The target was subunit 9 of the CCR4-NOT transcription complex, from the flowering-plant group Pentapetalae, in a sequence that may be just one domain of the protein.

Target sequence: MEMGSELSKTVEFVATFIVQKILLDDVGLDYICTTAERFFAVGRVLGNMVAAIIDQPSSRLLKHIIRCYLRLSDNPRACDALRSCLPDMLRDATFSTCLREDQTTRRWLQQLLHNVGVSRVPTLQAGAGFDHMLVS

Its site was mostly helical, with a hydrophobic stretch including V14, F17, I18, I22 and V27, and charged residues such as K21, D25 and R60. The starting binder was a 77-residue minibinder that met this surface with three helices.

Starting sequence: NIKKFIKVIMKALLAFIKIFKSFAKDDGEYSPFFNRIIKILKSLYKKLKKLAKKIDDDDDDDDDAAEELEDAFSDFI

Predicted structure:
Amino acid sequence: MEMGSELSKTVEFVATFIVQKILLDDVGLDYICTTAERFFAVGRVLGNMVAAIIDQPSSRLLKHIIRCYLRLSDNPRACDALRSCLPDMLRDATFSTCLREDQTTRRWLQQLLHNVGVSRVPTLQAGAGFDHMLVS
Amino acid sequence: NIKKFIKVIMKALLAFIKIFKSFAKDDGEYSPFFNRIIKILKSLYKKLKKLAKKIDDDDDDDDDAAEELEDAFSDFI
Repeated sequence: MEMGSELSKTVEFVATFIVQKILLDDVGLDYICTTAERFFAVGRVLGNMVAAIIDQPSSRLLKHIIRCYLRLSDNPRACDALRSCLPDMLRDATFSTCLREDQTTRRWLQQLLHNVGVSRVPTLQAGAGFDHMLVS
Repeated sequence: NIKKFIKVIMKALLAFIKIFKSFAKDDGEYSPFFNRIIKILKSLYKKLKKLAKKIDDDDDDDDDAAEELEDAFSDFI
């Protein structure tokens, strides 16, 4: 069933491309990060794509995924939420060999992990940064 | 094979364009942003339509078609 796997990867690539263009636009980032629903919908797309490429890692696809996460970390609420929902595979050595030849993506990943590890908002200790936004 | 993947991409692009047109109509504050995204998706759709026709004329170059597909996405960086 090779065709089904290839179609799924193709659709996820298109979704990731669209998400990247949205997030790189300043208005787009603000729009996505305005509500927890939008943030987690985007996070679901990106997380699914990370999981989809584990068996056949692609530095090109990974580059787009990491750029999207790095862009999300420019928003303080999204960055705080990424502390708990960023895929563990981006924090460990899963993709280290895949990224060996891509210094730019390694720099982006290092910056992302720094942003997520340093950017703590003390008033948002009860989980992801979006958990109680609608209560207020 | 590769032609079928391109057609799936084209269908997905049309669906996203339709969704963003609805958002642009419903939310005037964000309408210019949604229109910027729509323009990008329409441009990509046109490139893929030309690629799909090219593949019909030349069945022996699936590797070239795959490379052109990747290049079409790279043009929108």

All structures and outcomes described here were computed, and none was measured experimentally. Each design was built on, and compared with, the best one so far, called the reference.

The replacement I77→L, at the binder's C-terminus, ranked about level with the starting design. Isoleucine had only grazed target K21, whereas leucine lay against target H64. The new contact brought no evident advantage, and the reference stayed.

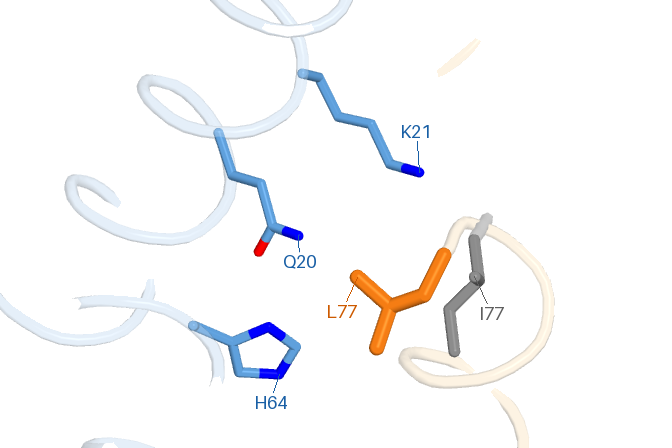
I77→L near target Q20, K21 and H64, with the old side chain gray, the new one orange and target residues blue. In every panel, a dashed line is a polar contact in that particular model; a bond that most other predictions lack is treated as absent in the text.

With A12→S in helix 1, predicted binding was essentially unchanged. Alanine had no steady partner, while serine touched target V14. Binder V8 also reached target T10, but helix 2 lost contacts with target F17 and K21. The serine was not kept.

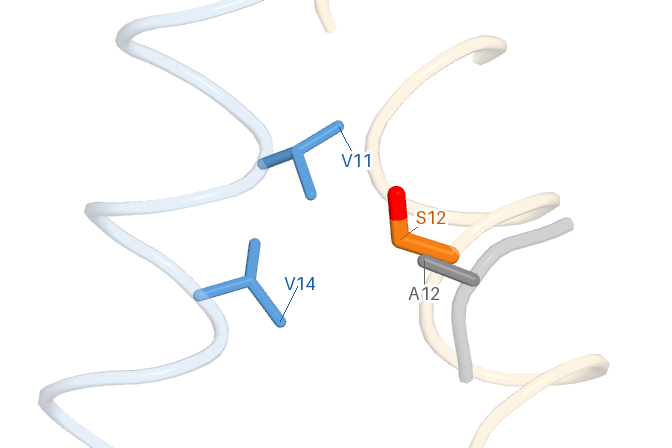
A12→S beside target V11 and V14.

F34→N/I37→E in helix 2 ranked far worse and was dropped. Binder F34 had rested on target Y31, and I37 on target K21 and I22, but the variant could not be placed with confidence. Polar side chains probably made poor substitutes for this nonpolar packing, though the two effects could not be separated.

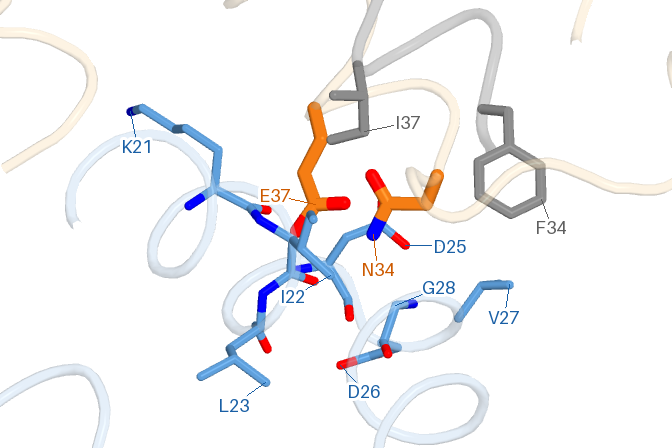
F34→N/I37→E laid onto the earlier design's pose, with target K21, I22, L23 and D25 through G28.

V8→N in helix 1 was predicted to strengthen binding. Valine had leaned on target L7, whereas asparagine met target T10. Binder A12 gained target V14, and binder I40 lost target F17. An amide may suit the polar threonine, and asparagine lacks the β-branching that makes valine awkward in a helix. This design became the reference.

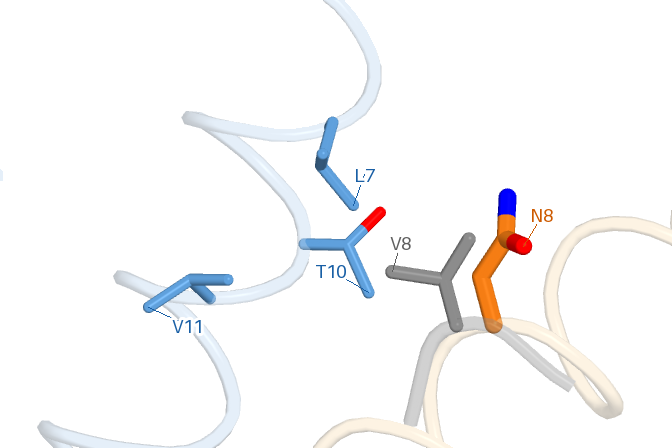
V8→N among target L7, T10 and V11.

S74→T in helix 3 made no appreciable difference to the ranking. Both small hydroxyl side chains only brushed target R60, so the extra methyl apparently had little to do. Binder I77 gained target F17 while I37 lost target K21, and the reference stood.

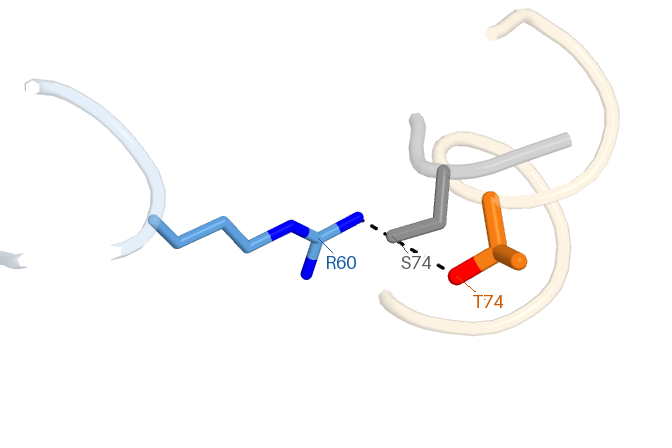
S74→T next to target R60.

The pair F33→L/I37→T in helix 2 was predicted to bind much more weakly. Binder F33 had spanned target I22, D25, V27 and G28; leucine gave up I22 and picked up Y31. Threonine at 37 held target I22 but not K21, and the binder shifted on the target. The smaller side chains may have filled this patch poorly, but neither was tested alone or kept.

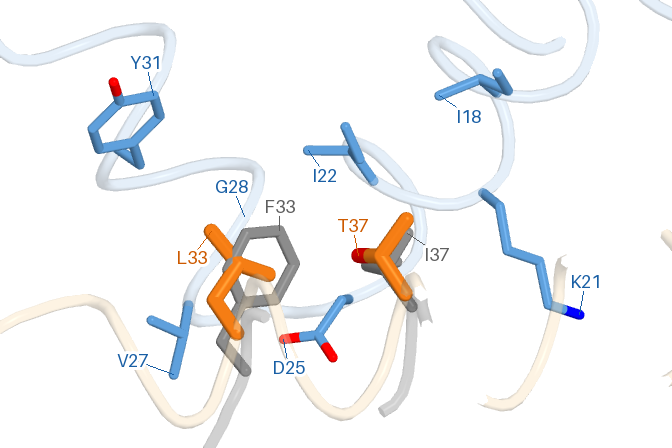
F33→L/I37→T with target I18, K21, I22, D25, V27, G28 and Y31.

R36→K/S74→Q scored on a par with the reference and was set aside. Lysine in helix 2 preserved the arginine's salt bridge to target D25, suggesting that either positive side chain could serve. Glutamine at 74 merely traded a glancing contact with target R60 for one with H64.

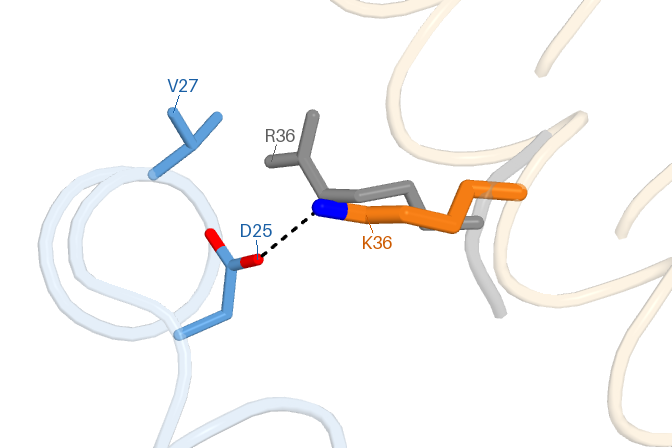
R36→K beside target D25 and V27.

S74→E/I77→L ranked better and became the reference, with N8 retained. Where serine had skimmed target R60, glutamate hydrogen-bonded to target H64. Residue 77, previously against H64 alone, now also met target F17, Q20 and K21 and made a backbone hydrogen bond to K21. Binder F5 gained target F13, and F76 gained target I18. The C-terminus seemed better seated, but leucine alone had been neutral in the starting design and glutamate was never tried alone, so the credit belonged to the pair.

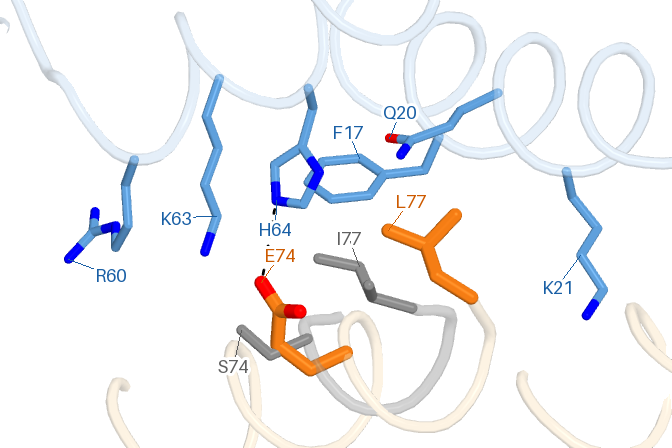
S74→E/I77→L with target F17, Q20, K21, R60, K63 and H64.

Predicted binding weakened sharply with F33→V/F76→V, which was discarded. Of the phenylalanine's partners, valine at 33 reached only target V27. At 76, in helix 3, packing against target F17, I18 and K21 vanished, leaving the backbone hydrogen bond to K21. Valine was probably too short to replace a ring, although the pair did not show which position mattered more.

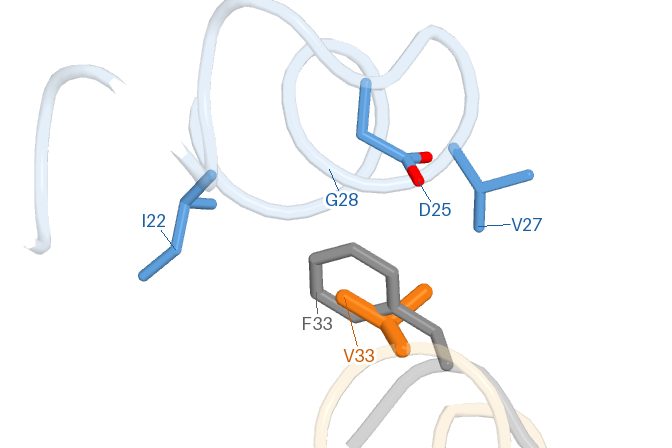
F33→V facing target I22, D25, V27 and G28.

F16→L in helix 1 scored far below the reference. The ring had covered target V11, V14, A15 and I18, whereas leucine scarcely reached I18. Binder F20 also lost target I18 and I22, and N8 lost target T10, despite a new salt bridge from binder D71 to target R60. Hydrophobicity alone was apparently insufficient: the breadth of the ring seemed to seat this helix. F16 stayed.

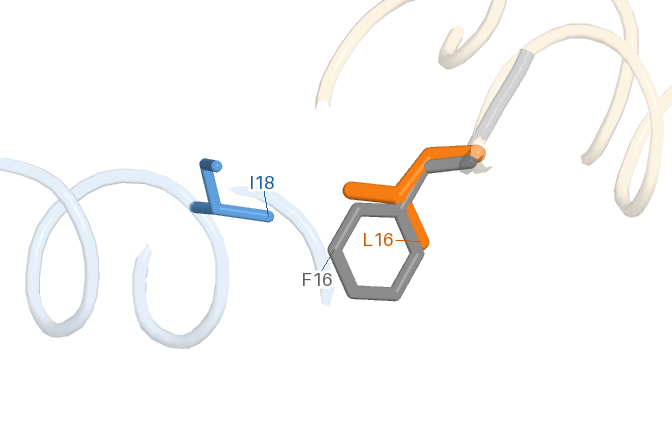
F16→L near target I18, with the old binder laid onto the new pose.

On its own, F33→S ranked far worse and was not kept. The ring's contacts with target I22, D25, V27 and G28 gave way to a model with no reliable placement of the binder. This isolated the importance of position 33 and, together with the leucine and valine designs, suggested that it needed a large nonpolar side chain.

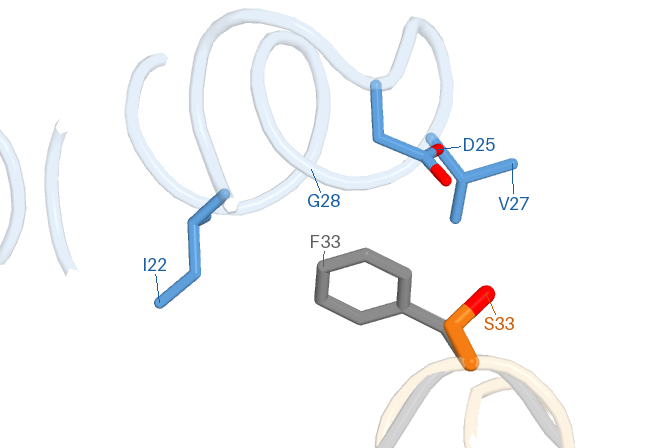
F33→S laid onto the earlier design's pose, with target I22, D25, V27 and G28.

A12→G/F76→Q was predicted to weaken binding greatly, leaving the reference in place. Glycine lost the alanine's contacts with target V11 and V14, and nearby binder F16 lost target V11 and A15. Glutamine at 76 kept target F17 and the backbone bond to K21, but no longer packed against I18 or K21. Glycine could have loosened helix 1, and glutamine may have suited a hydrophobic patch poorly; either or both might explain the result.

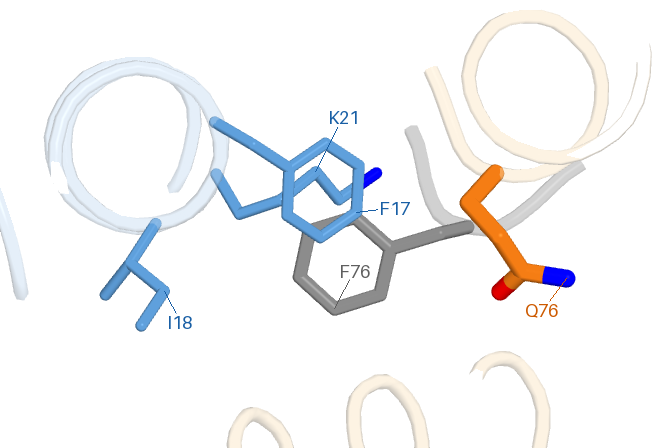
F76→Q with target F17, I18 and K21.

A12→S, now on the reference carrying N8, E74 and L77, again left the ranking much the same. Serine touched target V11 and V14 just as alanine did, so a small side chain appeared sufficient, with or without a hydroxyl. Alanine remained.

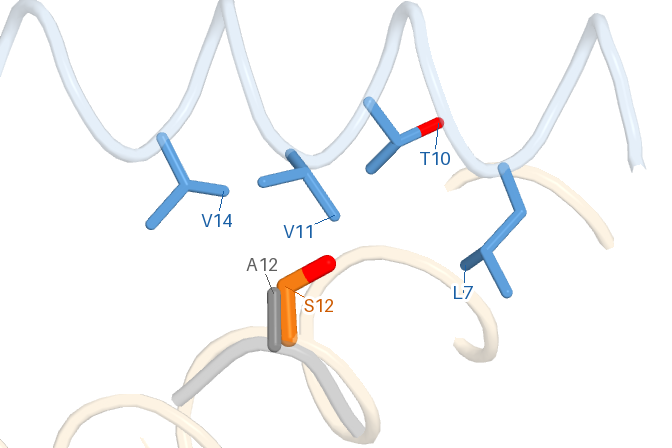
A12→S among target L7, T10, V11 and V14.

K4→R in helix 1 had no clear effect on predicted binding and was not adopted. Lysine had formed a salt bridge with target E6, while arginine found no lasting partner. That bridge, at the edge of the site, probably contributed little.

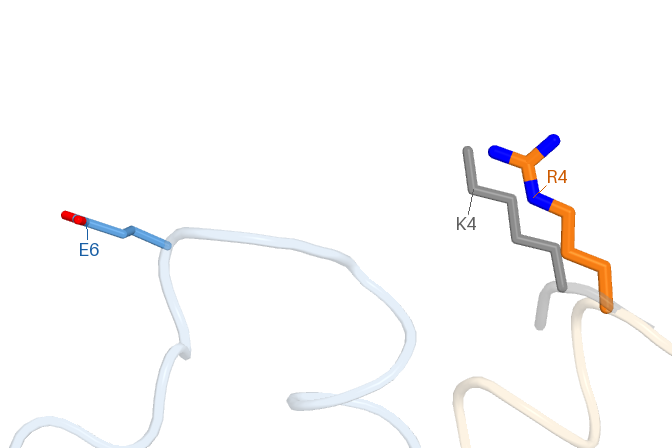
K4→R near target E6.

I40→T in helix 2 scored above the reference and took its place. Both residues lay against target K21, and the only other contact change was the loss of the hydrogen bond from binder E74 to target H64. The contacts did not explain the gain, though a smaller, more polar side chain may be more comfortable beside lysine.

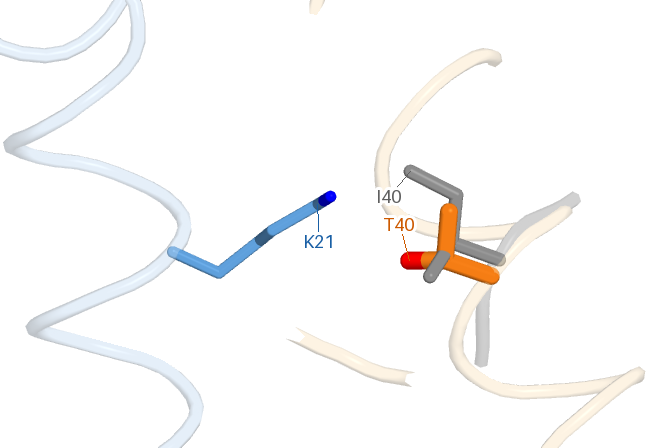
I40→T against target K21.

F76→L ranked about the same as this reference and was not carried forward. Leucine kept the backbone bond to target K21 but lost the ring's packing with F17, I18 and K21, and binder L77 also let go of K21. Meanwhile binder T40 and L44 gained target F17, and I37 gained K21, perhaps compensating. The ring at 76 thus seemed dispensable, a reason not to blame its loss for the earlier paired results.

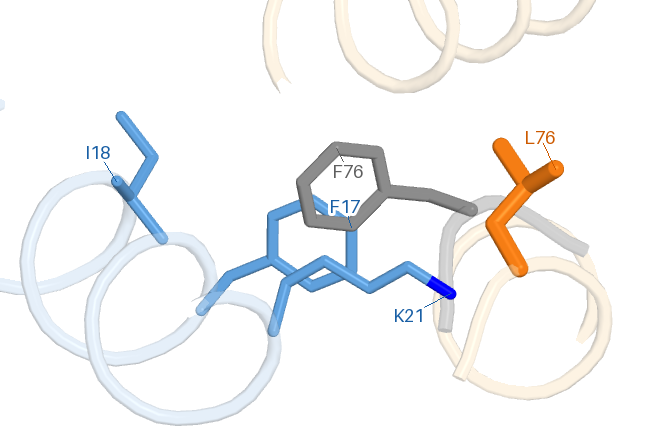
F76→L with target F17, I18 and K21.

The best design overall carried V8→N/I40→T/S74→E/I77→L. It ranked far better than the start, and its interface was predicted with confidence.

Final sequence: NIKKFIKNIMKALLAFIKIFKSFAKDDGEYSPFFNRIIKTLKSLYKKLKKLAKKIDDDDDDDDDAAEELEDAFEDFL

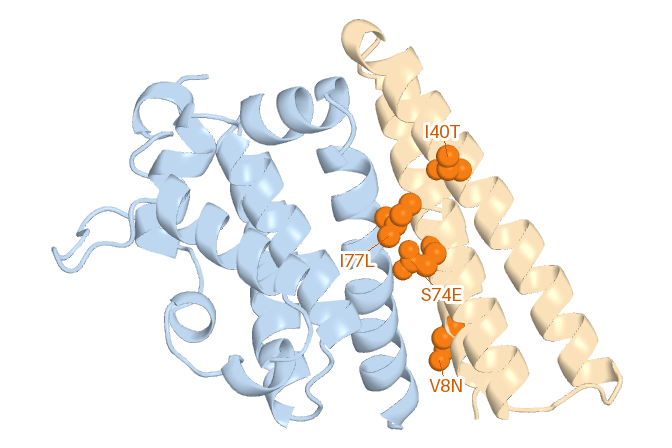
The whole final complex, with the target pale blue, the binder pale orange and side chains that differ from the start as orange spheres.

Taken together, the predictions favored large aromatic side chains at two binder positions: F16 over target V11, V14, A15 and I18, and F33 over target I22, D25, V27 and G28. Binder F34 and I37 looked best left hydrophobic, though they were changed only in pairs. F20, Y30, L41 and F73 added further packing, and E70 a salt bridge to target R60, but these were never varied.

Around that core, the predictions favored asparagine at 8, threonine at 40, and glutamate at 74 together with leucine at 77. They tolerated alanine or serine at 12, either positive residue at 36 opposite target D25, lysine or arginine at 4, and phenylalanine or leucine at 76. The changes to avoid were shrinking F16 or F33, making 34 and 37 polar together, and combining glycine at 12 with glutamine at 76.